The target was an F-box associated domain-containing protein from the nematode Caenorhabditis nigoni. Its site comprised an exposed strand, the flanking loops and a neighboring helix.

Target sequence: MFHLDNVKQIIPKCRRLHIKENCSKELTKMAFLKLAPMAEKVEVRKNIFDSETDISKFLALNLNSVSFNDWRKPFELELNDLLVANIGNLSIQTANITEKKLNRFLKLWMKGNHTFYRPKSIELSFRNEMNREEVFKGIKCEAVPDDEYWGILKRRDGKKLIILPAGNFILIKFQRT

The starting minibinder, 63 residues long: DRDRDRDDRDRDRDDEDYRRLKRRYKREFKEAARNGKTYDFIIDIDPLTYKVIIKVLAELASE

Predicted structure:
Amino acid sequence: MFHLDNVKQIIPKCRRLHIKENCSKELTKMAFLKLAPMAEKVEVRKNIFDSETDISKFLALNLNSVSFNDWRKPFELELNDLLVANIGNLSIQTANITEKKLNRFLKLWMKGNHTFYRPKSIELSFRNEMNREEVFKGIKCEAVPDDEYWGILKRRDGKKLIILPAGNFILIKFQRT
Amino acid sequence: DRDRDRDDRDRDRDDEDYRRLKRRYKREFKEAARNGKTYDFIIDIDPLTYKVIIKVLAELASE
């Protein structure tokens, strides 16, 4: 029986895989799981996630770049979804996650609970403006000189993240050292 | 029956599109592999293209 894990050794890796919104939920799921490993960048145009289809299992896959883009049905995110994320560059448009859950995610990252956190960037877009004060509540955040919108969070081991909560989106960039 | 004739006509067009896409992607994947190219192509997945890509990958893996 054919197993797609052999594709990387035989077929050149494609640059972009776009899974269009006219695919069914089941087809979107199959296409993503079978074909995403062969692509440098994947875009999924249909939110297929619900109580039966767990987004955390998709976010945990070792992929380079994935964009989930469905403006009609926001992607529901829990704290654990961000904690298990293993995609290098993750973009979600639009996301539904509370400031409290984002705040807790940042606090957990700062405690150094993860010696290695693979994502290099996470971009979340929202339908409504995020409350910056709630996101940073109880967090020491240094401003970047001459660019007050960017924040720097430092871990005790010297790792940093740079975060831009700009109105209705948040961009997080994780730096090693 | 009219409904059956319409369904047969739609199936024939879908089969023709399927075969055309399959020949195209099989050629492109083989050419990319022969030339050592990586990152040169973009795949837009819709229901028909998915069937084609899965079949092409399966055939190439068995060769």
């Amino acid at each position: 029986m054919f197993h797609l894990d052999n594709v990387k050794q035989i077929i050149p890796k494609c640059r972009r895989l776009h899974i269009k919104e006219n695919c069914s939920k089941e087809l979107t799921k199959m296409a993503f799981l079978k074909l995403a490993p062969m692509a440098e960048k994947v875009e999924v145009r249909k939110n297929i996630f619900d109580s039966e289809t767990d987004i955390s299992k998709f976010l945990a896959l070792n992929l380079n770049s994935v964009s989930f883009n469905d403006w009609r049905k926001p992607f529901e995110l829990e704290l654990n979804d961000l904690l298990v994320a293993n995609i290098g560059n993750l973009s979600i448009q639009t996301a539904n996650i509370t400031e409290k859950k984002l705040n807790r995610f940042l606090k957990l990252w700062m405690k150094g609970n993860h010696t290695f956190y693979r994502p290099k960037s996470i971009e979340l877009s929202f339908r409504n403006e995020m409350n910056r004060e709630e996101v940073f509540k109880g967090i020491k955040c240094e401003a970047v000189p001459d660019d007050e919108y960017w924040g720097i969070l430092k871990r005790r081991d010297g790792k940093k993240l740079i975060i831009l909560p700009a109105g209705n989106f948040i961009l997080i960039k994780f730096q090693r050292t | 029956d009219r409904d059956r004739d319409r369904d047969d006509r739609d199936r024939d067009r879908d089969d023709e599109d399927y075969r055309r896409l399959k020949r195209r992607y099989k050629r492109e994947f083989k050419e990319a592999a022969r030339n050592g190219k990586t990152y040169d192509f973009i795949i837009d997945i819709d229901p028909l293209t998915y069937k084609v890509i899965i079949k092409v990958l399966a055939e190439l893996a068995s060769e």

All structures and binding outcomes here came from computation, and none was measured. Each step modified the best design so far, the parent sequence.

## Step 1

We began with T38I and I42T. Binder Thr38 had touched the target's Lys13, and Ile42 its Arg16. The pair seemed to enhance predicted affinity and was kept. Ile38 extended to target Cys14 and Arg15, while Thr42 hydrogen-bonded to Arg16 and touched His18. Either the larger nonpolar surface or the new hydroxyl could have helped.

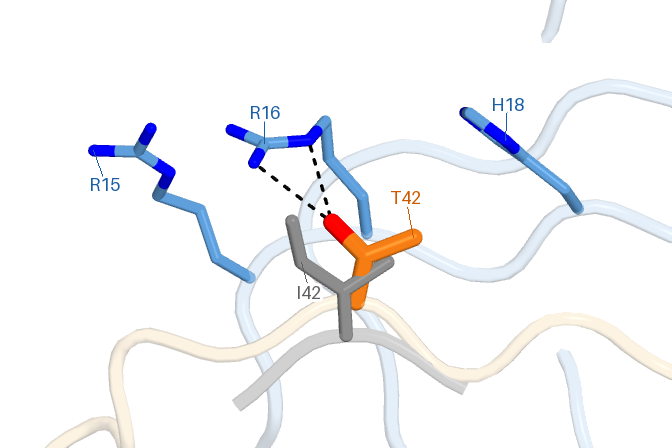
I42T beside target Arg15, Arg16 and His18, with the old side chain gray, the new one orange and the target blue. Dashes in these pictures mark polar contacts in a single prediction; the discussion ignores those that don't recur across predictions.

## Step 2

Next came A32V and I45Q. Ala32 had touched target Pro12; Ile45 had rested against target Leu17, Ile19 and Leu35, pairing its backbone with His18 and Lys20. The takeaway: predicted binding deteriorated. The pose changed, Val32 lost steady contact, and Gln45 moved to target Cys23, Ser24 and Leu27. A polar amide probably suited the original greasy patch poorly.

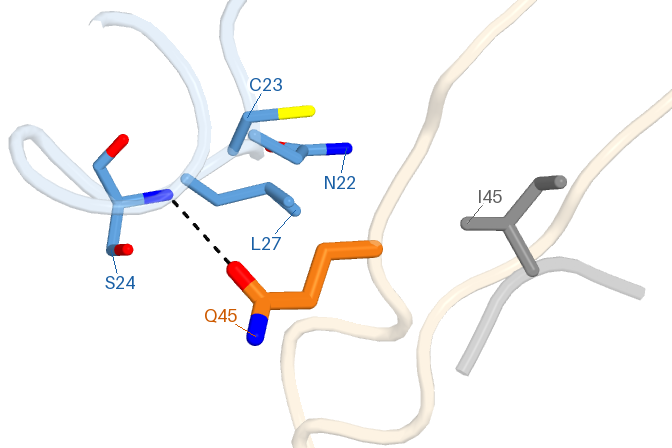
I45Q near target Asn22, Cys23, Ser24 and Leu27, with the old binder overlaid on the new pose.

## Step 3

This step combined Y39F, D44Q and Y50H. Tyr39 had made backbone hydrogen bonds with target Lys13 and Arg15, Asp44 had hydrogen-bonded to target His18, and Tyr50 had covered the target helix at Leu27, Met30, Ala31 and Leu35. When modeled, the complex was severely destabilized. No reliable pose emerged, though the smaller, more polar histidine was a plausible suspect on that hydrophobic surface.

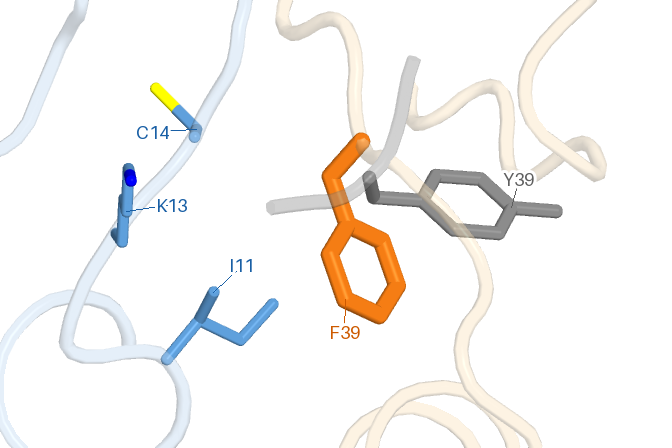
Y39F with target Ile11, Lys13 and Cys14.

## Step 4

P47E, Y50F and I53V all faced the target helix, where Pro47 had touched Leu27, Tyr50 its four partners, and Ile53 Leu35. Carrying these, the binder formed a weaker predicted interaction than the parent sequence. Phe50 and Val53 kept their partners, but Glu47 only grazed Leu27, and binder Ile45 lost its backbone bond to target Lys20. A charge beside leucine may have been unfavorable.

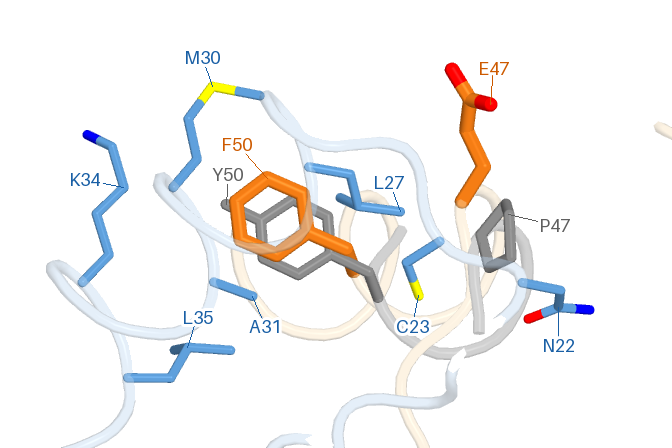
Y50F and P47E near target Leu27, Met30, Ala31 and Leu35.

## Step 5

Here we had D44E, Y50H and L57S. Asp44 had bonded to target His18, Tyr50 had covered the target helix, and Leu57 had touched target Ile11. The variant was predicted to bind far less tightly, and its placement was uncertain. Making two hydrophobic contacts more polar probably hurt, although, as in step 3, position 44 changed too.

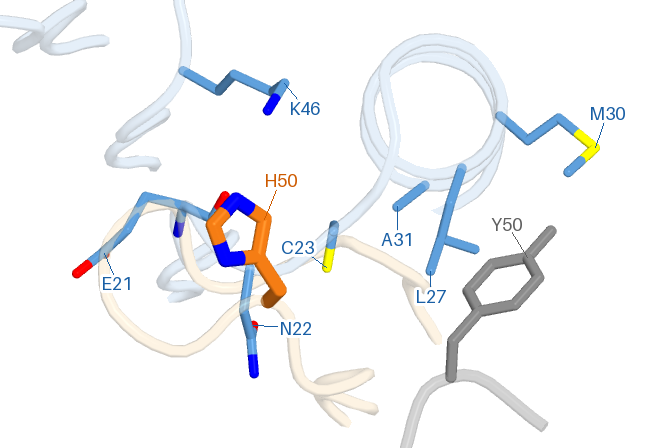
Y50H near target Leu27, Met30 and Ala31, with the variant overlaid on the earlier pose.

## Step 6

Then came K30R, Y39G and Y50F. Lys30 had lacked a steady partner, Tyr39 had bonded through its backbone, and Tyr50 had lain on the target helix. Together they seemed to enhance modeled affinity, giving a new parent sequence. Arg30 remained unengaged, and Gly39 and Phe50 preserved the old contacts, so both the ring at 39 and the hydroxyl at 50 appeared dispensable. The contacts did not explain the gain.

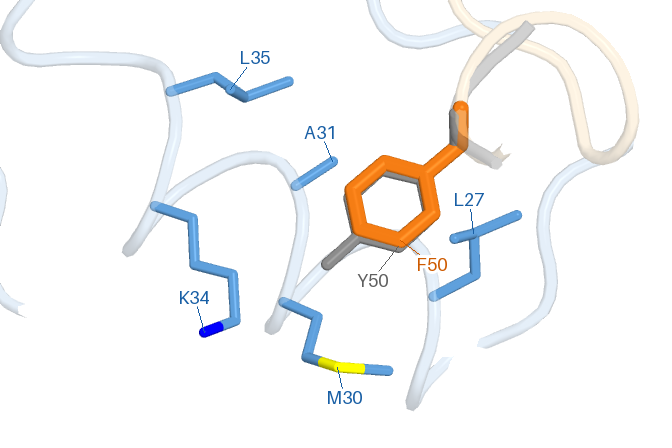
Y50F against target Leu27, Met30, Ala31, Lys34 and Leu35.

## Step 7

The substitutions were A32E, D40L and F50Q. Ala32 had grazed target Pro12 and Lys13, Asp40 had formed a salt bridge with target Arg15, and Phe50 had covered the target helix. The computed verdict: binding deteriorated sharply, with no trustworthy pose. Removing the charge at 40 or the ring at 50 could each have been costly.

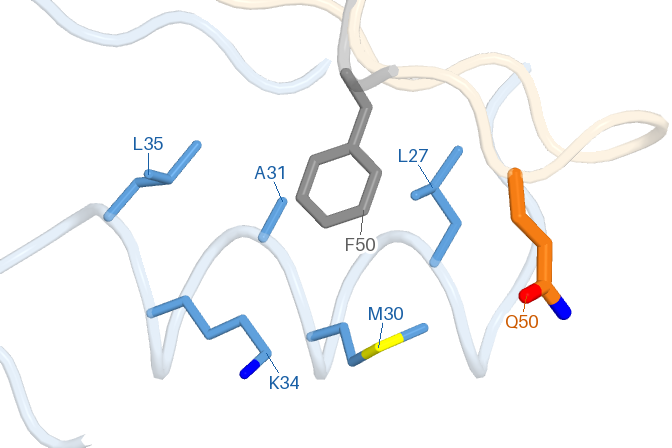
F50Q near target Leu27, Met30, Ala31 and Leu35, with the variant overlaid on the earlier pose.

## Step 8

I43F came with I54V. Ile43 had touched target Cys14 and Leu17, pairing its backbone with Arg16 and His18; Ile54 had brushed target Lys34. In the model, the complex was greatly destabilized. Phe43 kept those contacts, Val54 had no steady partner, and binder Phe29 lost target Met38. These small differences hardly explained so large a drop.

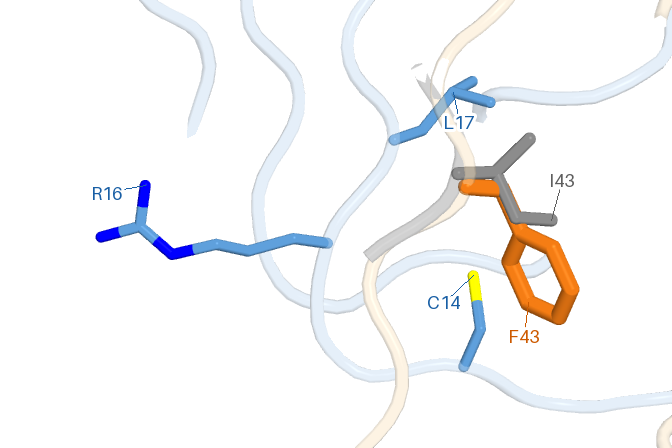
I43F with target Cys14, Arg16 and Leu17.

## Step 9

We turned to L21Y and G39Q. Leu21 had made no steady target contact, while Gly39 had backbone bonds to target Lys13 and Arg15. With this pair, the predicted interaction was weaker than the parent sequence's. Contacts at both positions were unchanged, leaving the cause unclear.

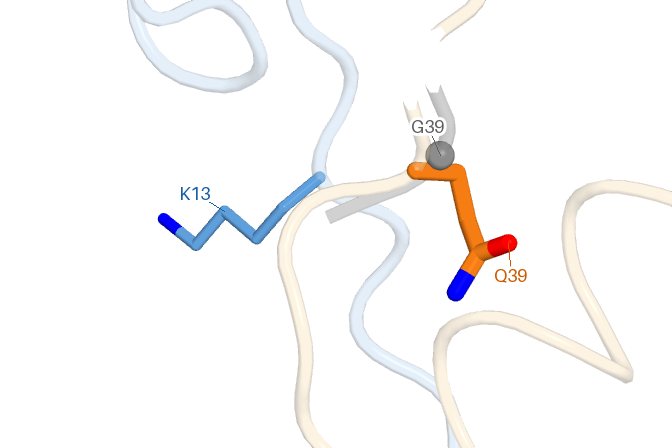
G39Q beside target Lys13.

## Step 10

This step joined I38V, I45P and F50Y. Ile38 had lain along target Lys13, Cys14 and Arg15, Ile45 had paired with the target strand, and Phe50 had covered the target helix. The variant was expected to bind much less tightly, and could not be placed reliably. Proline lacks a backbone NH, so it likely disrupted strand pairing.

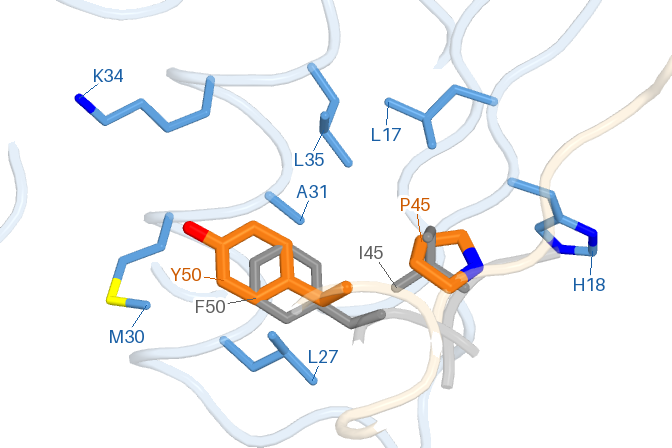
I45P and F50Y near target Leu17, His18, Leu27 and Leu35.

## Step 11

Next were F29D and I54V. Phe29 had rested on target Pro12 and Met38, and Ile54 had brushed target Lys34. The pair seemed to diminish predicted affinity greatly, leaving no dependable pose. Aspartate plausibly clashed with its nonpolar surroundings, but I54V had also featured in step 8's large loss.

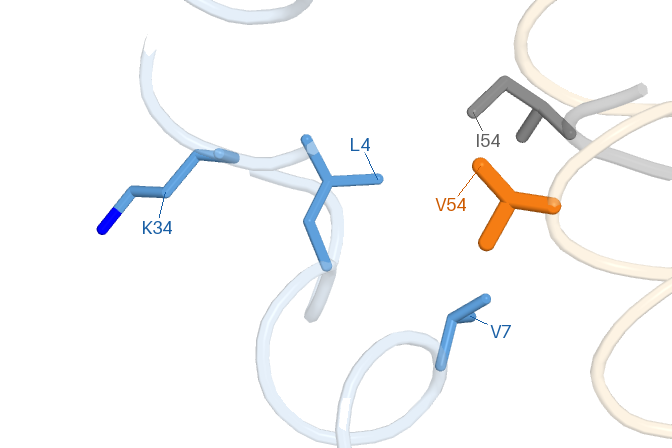
I54V with target Leu4, Val7 and Lys34.

## Step 12

F29L was paired with A33K. Phe29 had touched target Pro12 and Met38, while Ala33 had barely reached Pro12. The takeaway: predicted binding improved, and both were carried forward. Leu29 gave up Met38, but it and Lys33 both lay against Pro12. Lysine's long aliphatic stem may have supplied packing that alanine could not.

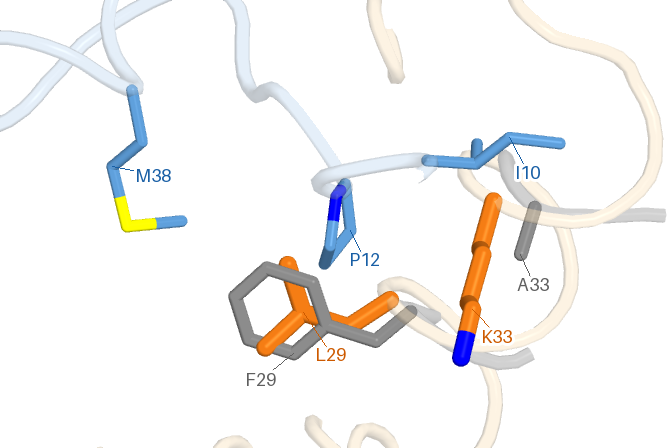
F29L and A33K with target Ile10, Pro12 and Met38.

## Step 13

Here D17Y accompanied G39Q. Asp17 had no steady target partner, and Gly39 had bonded to the backbone of target Lys13 and Arg15. When modeled, the complex was strongly destabilized. Tyr17 stayed unengaged and Gln39 kept both bonds. With step 9, this cast suspicion on glutamine, perhaps because glycine accommodated the loop's shape more easily, though neither step isolated it.

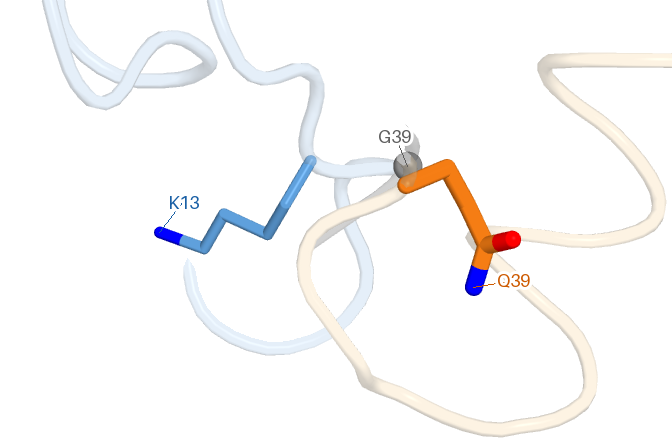
G39Q next to target Lys13.

## Step 14

We then had K37W, I38Q and D46H. Lys37 had grazed target Lys13, Ile38 had spanned target Lys13 through Arg15 plus Glu40, and Asp46 had skimmed the target's Lys20 region and Leu27. Carrying these, the binder made a far weaker predicted interaction. Trp37 engaged target Ile11 through Lys13 and His46 touched Lys20, but Gln38 lost steady contact. Binder Leu29 and Lys33 left target Pro12, and Gly39 lost its Lys13 bond, suggesting a displaced loop.

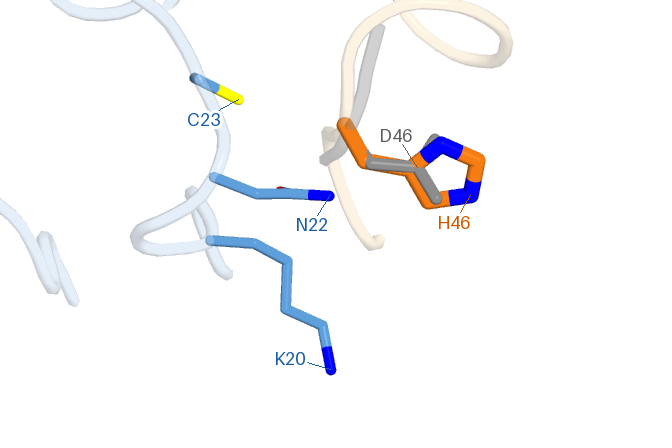
D46H with target Lys20, Asn22 and Cys23.

## Step 15

This step brought D5R, I38R and F50Y. Asp5 had been unengaged, Ile38 had lain along the target loop, and Phe50 on the target helix. The variant was predicted to bind about as tightly as the parent sequence, which was retained. Arg38 kept isoleucine's partners and hydrogen-bonded to the backbone of target Cys14 and Met38, perhaps offsetting repulsion from nearby Lys13. Arg5 found no partner, and Tyr50 lost target Met30.

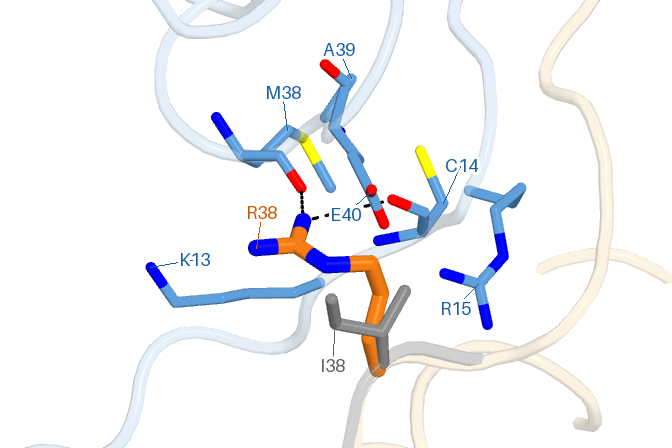
I38R among target Lys13, Cys14, Arg15, Met38 and Glu40.

## Step 16

The substitutions were F41W, D46L and I53L. Phe41 had touched target Cys14, with backbone bonds to Arg15 and Arg16; Asp46 had skimmed the target's Lys20 region, and Ile53 had touched target Leu35. They seemed to diminish computed affinity drastically, and no credible pose remained. Tryptophan may have crowded the paired backbones, but the other two could also have contributed.

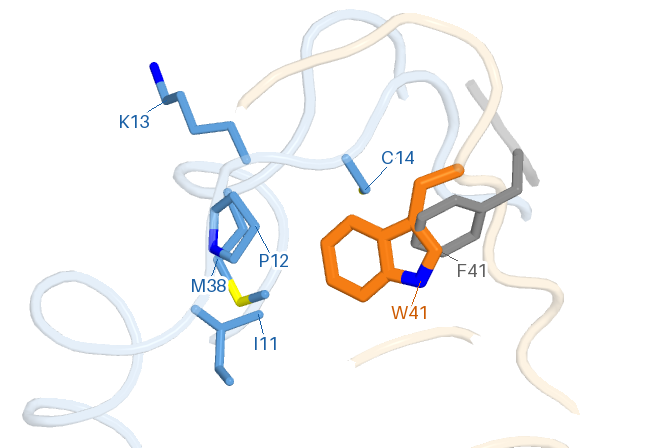
F41W near target Ile11, Pro12, Lys13, Cys14 and Met38.

## What this target wanted

The best design came from step 12, carrying F29L, K30R, A33K, T38I, Y39G, I42T and Y50F. It had a confidently modeled interface and far better predicted binding than the start.

Its sequence: DRDRDRDDRDRDRDDEDYRRLKRRYKRELREAKRNGKIGDFTIDIDPLTFKVIIKVLAELASE

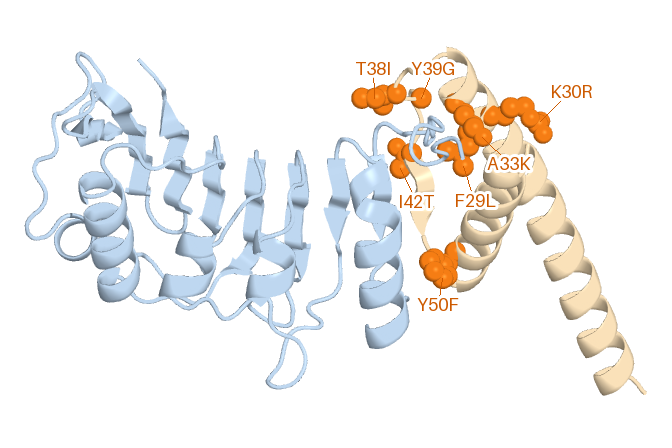
The final complex, with the target pale blue, the binder pale orange and the substituted side chains as orange spheres.

Because substitutions always came in groups, individual preferences remained inferences. The predictions favored backbone pairing through binder positions 39, 41, 43 and 45, with glycine at 39, phenylalanine at 41 and isoleucine at 43 and 45. Alongside, binder Asp40, Thr42 and Asp44 offered polar partners for target Arg15, Arg16 and His18.

On the target helix, they favored phenylalanine or tyrosine at binder position 50, flanked by Pro47 and Ile53. Binder Leu29 and Lys33 covered target Pro12, and position 38 suited isoleucine or arginine lying along the target loop.

The models argued against polar replacements at binder positions 29, 45, 50 and 57, proline in the strand, larger side chains at 41 and 43, glutamine at 38 or 39, and valine at 54.